Designing a minibinder for a Thermoprotei flavin reductase

The target is a flavin reductase from Thermoprotei, or possibly one domain of it.

Target sequence: MELADIFRDVMRRYPTGVTVVTSYLEGAPSGLTVNSFTSISIKPPTIGVFITTGSTGYRAIRSTGLYAVNILKHDQDWIAKRFSLDPPGKRFIDLRWFRSRVLGLPVISDSLAYIEAKVVSEIDIADHTLFVGEVVSAEILNDAEPLVYHMRTYKKV

Starting binder, 68 residues: LTREERIELIEEMIRATEAEFGRASRGFFELMKAAGGEEAKRIDKVQDKVLKPFVERLRALDALLAAQ

Predicted complex (target, then binder):
């Protein structure tokens, strides 16, 4: 009965939205599924994402200093699974995406919304890095219900 | 060139542009972090001017690829 196991079980009861965080790595679009996204401030508009240090996602955001947050809608659990389970080089194959308005970052088509940000701070905390981003643009793409992650399962509202 | 060969060439041009864009953007982040304050704001405006042509170039190449 380890504290880590109990802590994991407790956190599973906390429902989250689901995002895919995108950038570029070595001249290619890069993305990973993230539910550790948060809004930090409205003035100035500021967000944060926690990325496993040393991961492909970490290397992508570090290499550009830029990232987009793609908020997934209720029927995009297959995208959430692809961006968590598939090899990084296969995630964008046969996926509709476009470049964001200001920074040209990968945006997943038919997501609820996206936010594009410039990194303003990188903070190492345990085995993760917090990438604090100042928002340069945001756009609502449709009015669908969100994808939710709860009890290790993707759900709709 | 065959259609397939044209696609490969355009995709190579896109990848090269994306790589250059990433390096430039990271360079500006490092410059702004080092400078801080009002100088960082000035560098941010320079970054916007430098990065905008890369985004426009990528869009033009995307359109060229789509026309194949």
């Amino acid at each position: 009965m380890e504290l880590a196991d109990i802590f994991r079980d407790v956190m599973r009861r906390y429902p989250t939205g689901v995002t895919v965080v995108t950038s570029y790595l070595e001249g290619a679009p890069s993305g990973l599924t993230v539910n550790s996204f948060t809004s930090i401030s409205i003035k100035p508009p500021t967000i944060g994402v926690f990325i496993t240090t040393g991961s492909t996602g970490y290397r992508a955001i570090r290499s550009t200093g830029l990232y987009a947050v793609n908020i997934l809608k209720h029927d995009q659990d297959w995208i959430a699974k692809r961006f968590s389970l598939d090899p990084p080089g296969k995630r964008f194959i046969d996926l509709r995406w476009f470049r964001s308005r200001v920074l040209g970052l990968p945006v997943i088509s038919d997501s609820l919304a996206y936010i594009e940000a410039k990194v303003v701070s990188e903070i190492d905390i345990a085995d993760h890095t917090l990438f604090v981003g100042e928002v340069v643009s945001a756009e609502i793409l449709n009015d669908a219900e969100p994808l939710v992650y709860h009890m290790r399962t993707y759900k709709k509202v | 060139l065959t259609r397939e060969e044209r696609i490969e060439l355009i995709e190579e041009m896109i990848r090269a542009t994306e790589a250059e864009f990433g390096r430039a953007s990271r360079g500006f982040f490092e410059l702004m972090k080092a400078a801080g304050g009002e100088e960082a704001k000035r560098i941010d405006k320079v970054q916007d001017k430098v990065l905008k042509p890369f985004v426009e170039r990528l869009r033009a190449l995307d359109a060229l690829l789509a026309a194949q």

The site combines a helix end (R62 to T64), strands carrying Y24, L66, R99 and K118 to E122, and loops at E26 to G27 and R101 to L103. Two binder helices lie across it. All structures and outcomes here are computed, and none has been checked by experiment.

Each mutant is made from the current lead, the best design so far, and compared with it. Mutations are always in the binder, and the residues they contact belong to the target.

1. What does D44E do? D44, in helix 2, forms a salt bridge with target K118. Result: The mutant is a better predicted binder and becomes the current lead. E44 makes the same bridge, and its extra methylene may let the carboxylate reach the lysine more comfortably.

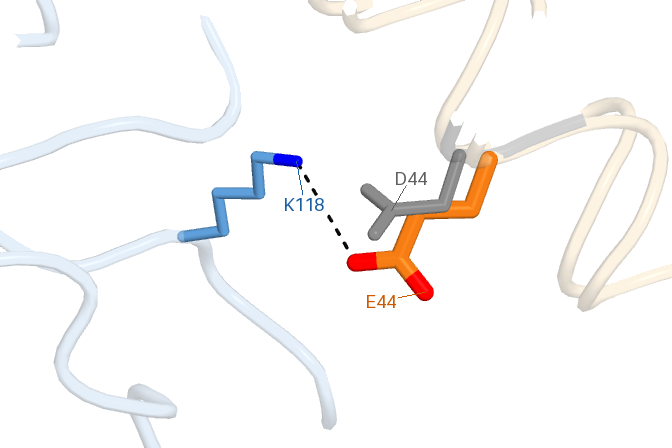
D44E beside target K118, with the old side chain gray, the new one orange and the target's residues blue. Here and below, any dashes link polar atoms that lie close in one sampled model; some don't hold up in repeat predictions, and the text doesn't count them.

2. How does F21K fare? F21, in helix 1, rests against target Y24, L66 and L103. Result: This is a far poorer predicted binder, and the mutation is dropped. The mutant cannot be placed reliably on the target. Losing the ring's nonpolar contacts may matter in this particular design, but that is only an inference.

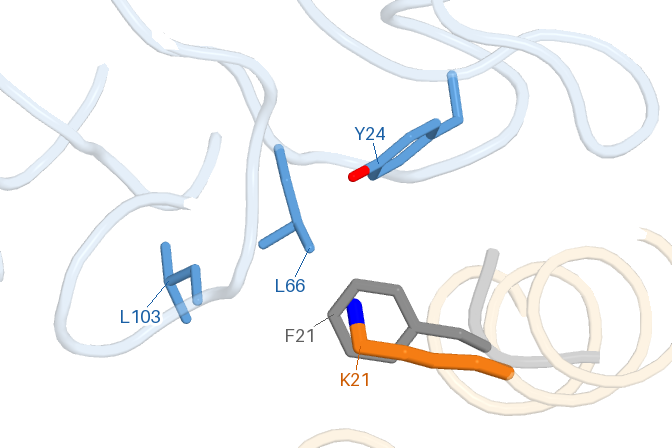
F21K laid onto the earlier pose, with target Y24, L66 and L103.

3. What happens with F29Y? The helix 1 ring of F29 lies against target V119, V120 and E122. Result: A better predicted binder emerges and takes over as the current lead. Y29 touches R62, G65, V119 and E122 and hydrogen bonds to E122, while binder K33 gains a salt bridge to the same glutamate. The added polar contacts may explain the gain, although binder R26 loses a hydrogen bond to the R62 backbone.

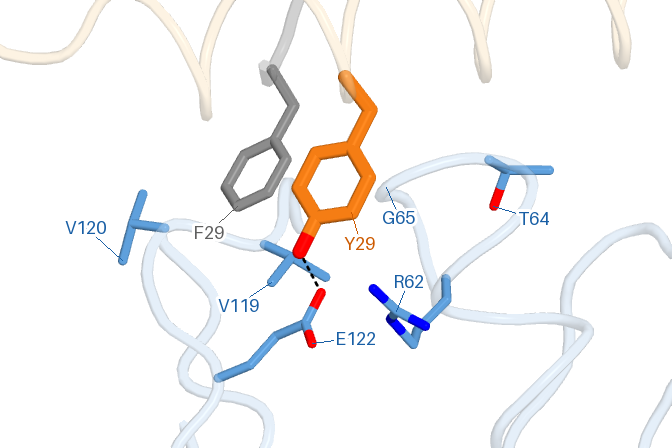
F29Y with target R62, G65, V119, V120 and E122.

4. What is the effect of V55N? V55, in helix 2, sits against target L103 and G104. Result: The mutant is a poorer predicted binder, so valine stays. N55 gives up those contacts for a hydrogen bond to the V102 backbone, which probably does not repay the lost nonpolar packing.

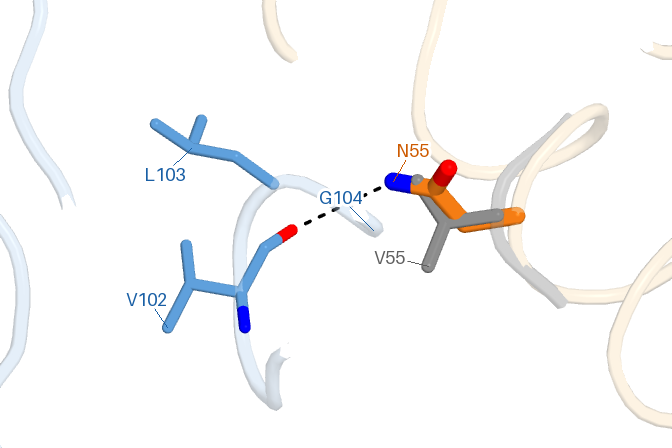
V55N with target V102, L103 and G104.

5. How do L9A and P53E fare together? Neither L9 in helix 1 nor P53 in helix 2 is in steady contact with the target. Result: The pair gives a better predicted binder, and both mutations are carried forward. The new residues also stay clear of the target, though binder R26 regains its bond to the R62 backbone. Removing a proline may steady helix 2, but the contacts offer no clear explanation and neither mutation can be credited alone.

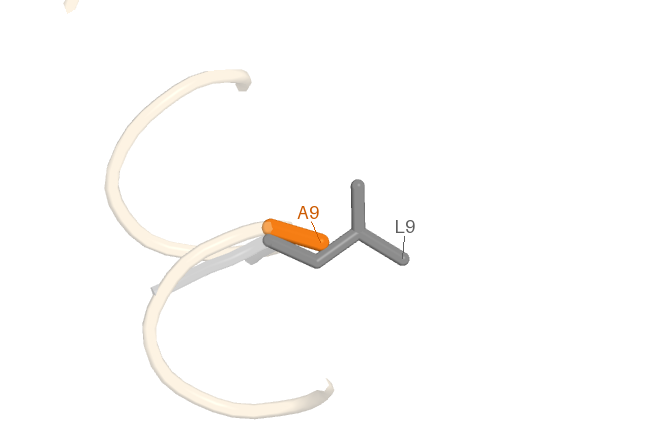
L9A, with the old binder laid onto the new pose and no target residue near enough to draw.

6. What does S25K do? S25, in helix 1, hydrogen bonds to the backbone of target T64 and touches L66. Result: The current lead stands, as the mutant is a far poorer predicted binder. No dependable binding arrangement is found. Serine's short hydroxyl arm seems to suit a close approach to the backbone, where lysine may have no room.

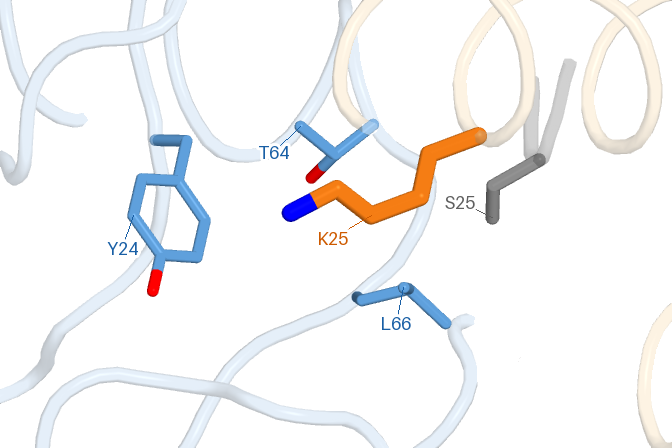
S25K with target Y24, T64 and L66.

7. What comes of A19G with R26V? In helix 1, A19 only grazes target E26 and G27. R26 lies along target R62, S63 and T64, hydrogen bonds to the backbones of R62 and T64, and forms a salt bridge with E122. Result: Together they make a far poorer predicted binder and are discarded. V26 touches only S63, and G19 just brushes G27. Losing the arginine's network is the likely cause, though glycine could also loosen the helix.

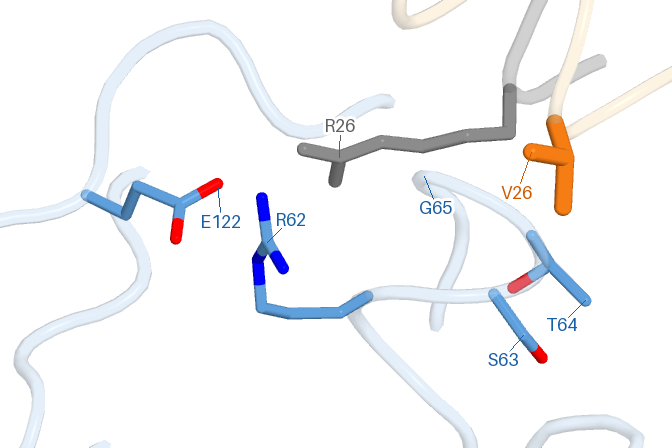
R26V with target R62, S63, T64 and E122.

8. What about A19E with R26S? Again the mutations replace A19, at the fringe of target E26 and G27, and R26, which spans R62 to T64 and reaches E122. Result: This too is a far poorer predicted binder, and neither mutation is kept. S26 contacts only S63, while E19 still grazes its loop. Both double mutants lose the long, positive side chain at 26, which points to that position without isolating it.

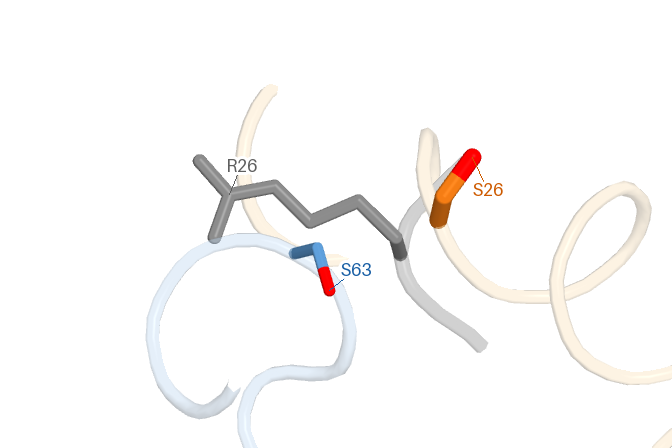
R26S beside target S63, with the old binder laid onto the new pose.

9. How does F21K fare on the current lead? Here F21 contacts target Y24 and L66. Result: The mutant is a far better predicted binder and becomes the current lead. K21 hydrogen bonds to the L103 backbone. Binder R15 now bonds to the E26 backbone and binder E18 to Y24, while binder Y29 loses its bond to E122. The reversal from mutant 2 suggests that F29Y, L9A and P53E, added since, somehow let the lysine find its partner. A mutation's effect can depend on the rest of the design.

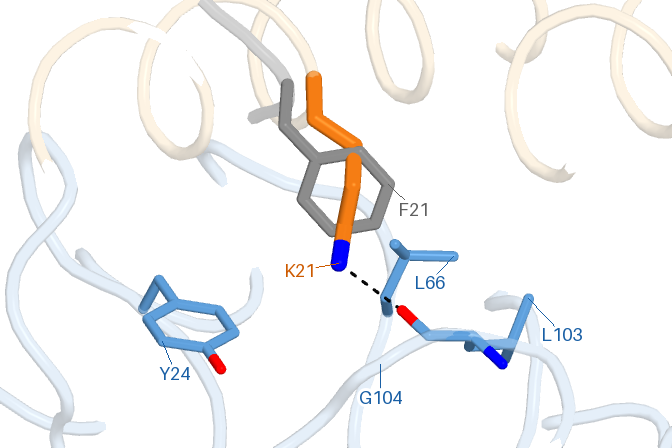
F21K with target Y24, L66, L103 and G104.

10. What happens with Q47M? Q47, in helix 2, hydrogen bonds to target K118. Result: Predicted binding is about the same, and Q47 is retained. M47 leans against K118 instead, so nonpolar contact with the lysine apparently can stand in for the bond. Binder E44 and D48 still pair with its charge.

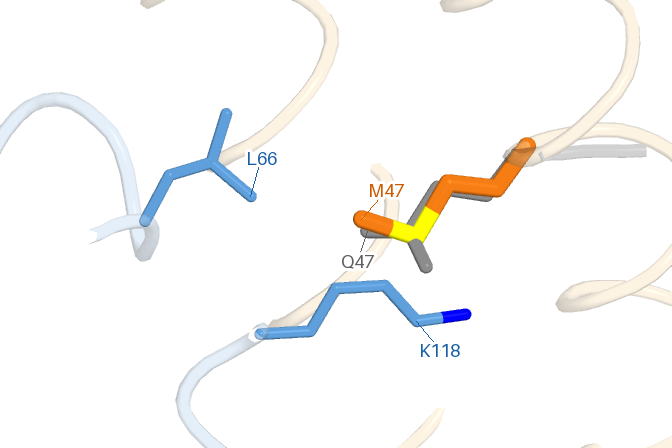
Q47M with target L66 and K118.

11. What is the effect of D48Y with L58F? In helix 2, D48 forms a salt bridge with target K118, and L58 lies against R99. Result: A far poorer predicted binder results, and both mutations are dropped. The model settles on no trustworthy complex. The lost charge, crowding by either ring, or both could be responsible.

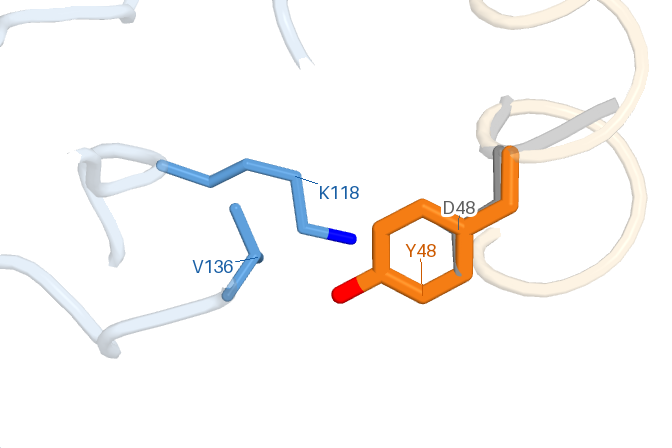
D48Y laid onto the earlier pose, with target K118 and V136.

12. What does Y29F do? Y29 now rests on target V119, V120 and E122. Result: The mutant is neither a better nor a poorer predicted binder, so tyrosine stays. F29 touches the same residues. The hydroxyl had already lost its bond to E122 in mutant 9, which may be why it helped earlier yet is dispensable now.

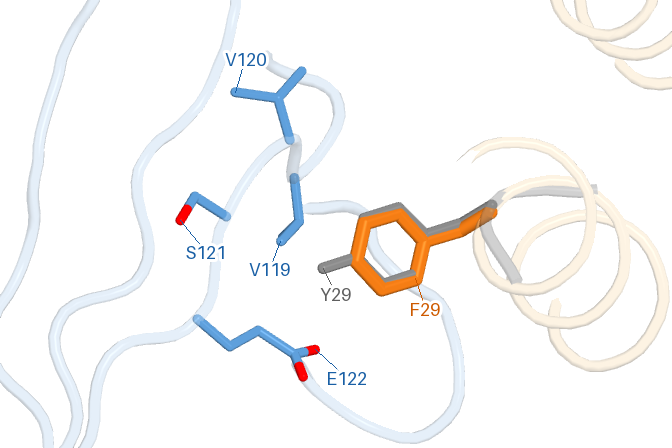
Y29F with target V119 to E122.

13. How does R26K fare? R26 runs along target R62 to T64, bonding to their backbone and pairing with E122. Result: Predicted binding is essentially unchanged, and the current lead remains. K26 keeps the packing, the bond to R62 and the salt bridge, though not the backbone bond to T64. Length and positive charge seem to matter more than arginine itself.

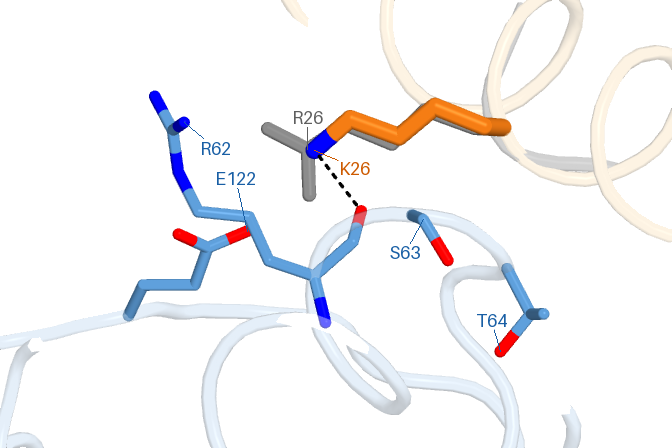
R26K with target R62, S63, T64 and E122.

14. What comes of E18R with R26K? E18, in helix 1, touches target Y24 and G27, hydrogen bonds to Y24 and forms a salt bridge with R99. R26 contacts R62 to T64 and E122. Result: The pair makes a far poorer predicted binder and is discarded. Its placement on the target is uncertain. Since R26K alone is tolerated, E18R is the probable cause, turning attraction to R99 into repulsion.

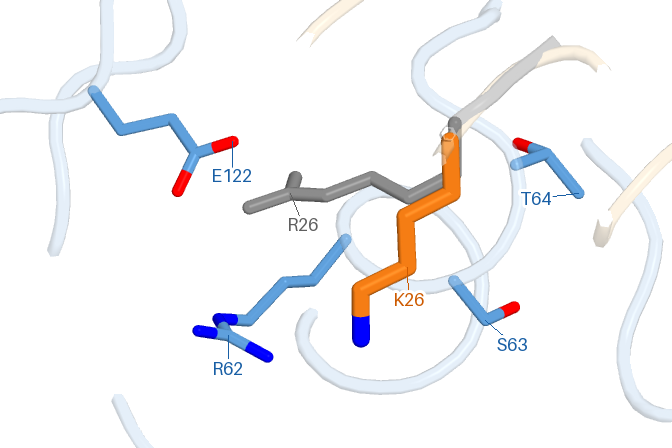
R26K laid onto the earlier pose, with target R62, S63, T64 and E122.

15. What happens with R15M? R15, in helix 1, hydrogen bonds to the backbone of target E26 and touches G27. Result: As a predicted binder the mutant is about level with the current lead, and is not adopted. M15 keeps only the G27 contact, suggesting that the bond at this edge adds little.

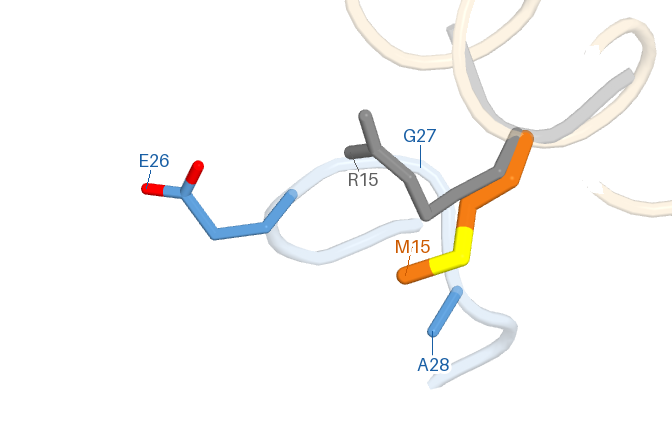
R15M with target E26, G27 and A28.

16. What about Y29F with E38K? Y29 lies against target V119, V120 and E122, whereas E38, in helix 2, has no lasting target contact. Result: Predicted binding hardly moves, and neither mutation is kept. F29 preserves the ring's contacts and K38 makes no steady ones. With Y29F neutral alone, the charge reversal also appears harmless.

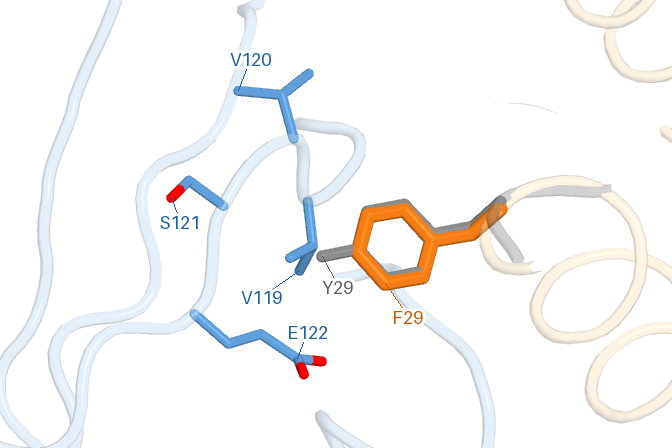
Y29F with target V119 to E122.

17. What is the effect of G22R? G22, in helix 1, lightly brushes target S63 and T64. Result: The mutant is a far poorer predicted binder, so glycine stays. R22 presses against both residues, but binder R15 loses hold of E26 and G27, and binder L51 leaves L66. The bulky side chain probably nudges the binder out of position.

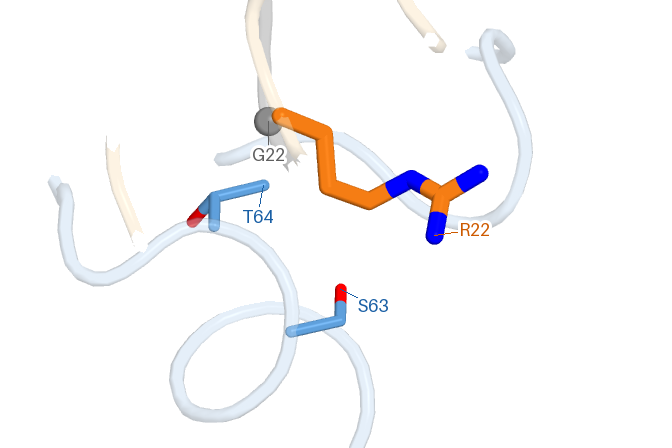
G22R with target S63 and T64.

18. What does K21N do? K21 hydrogen bonds to the backbone of target L103. Result: This is a far poorer predicted binder, and lysine is retained. N21 makes no steady contact, and binder Q47 and L51 lose their contacts with K118 and L66. Asparagine is probably too short to reach the loop.

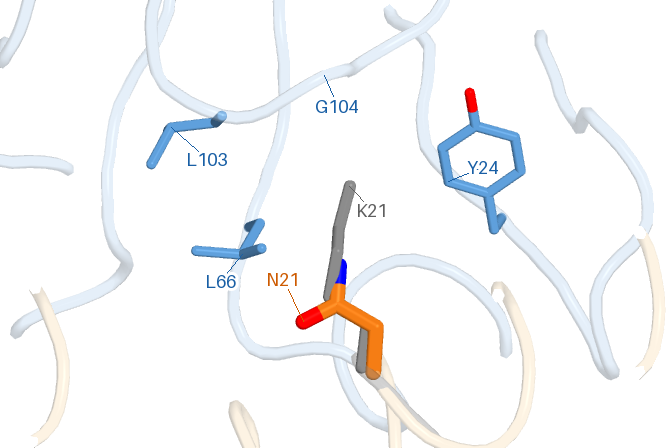
K21N with target Y24, L66, L103 and G104.

The best design overall is mutant 9, carrying L9A, F21K, F29Y, D44E and P53E. It is a far better predicted binder than the start, and its interface is modelled with confidence.

Final sequence: LTREERIEAIEEMIRATEAEKGRASRGFYELMKAAGGEEAKRIEKVQDKVLKEFVERLRALDALLAAQ

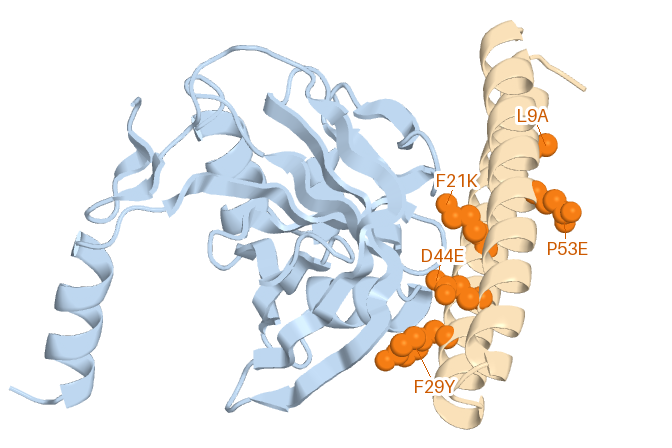
The final complex, with the target pale blue, the binder pale orange and the side chains that differ from the start as orange spheres.

What does this target want from a binder? In helix 1, the predictions favor an acid at 18 facing target R99 and Y24, a long positive residue at 26 reaching E122, and an aromatic ring at 29 over V119 and V120. They favor small residues at 22 and 25, close to target T64. Lysine at 21 is preferred for reaching the L103 backbone, but only in the later design.

In helix 2, they favor glutamate at 44 beside target K118 and a nonpolar residue at 55 against L103. Binder D48 also pairs with K118, while binder L58, R59 and D62 hold target R99 to R101, though none of these is tested alone. Binder positions 15, 38 and 47 tolerate the replacements tried.

The predictions argue against bulk at 22 or 25, asparagine at 21 or 55 and, from paired mutations only, a positive charge at 18, a short side chain at 26, or rings at both 48 and 58.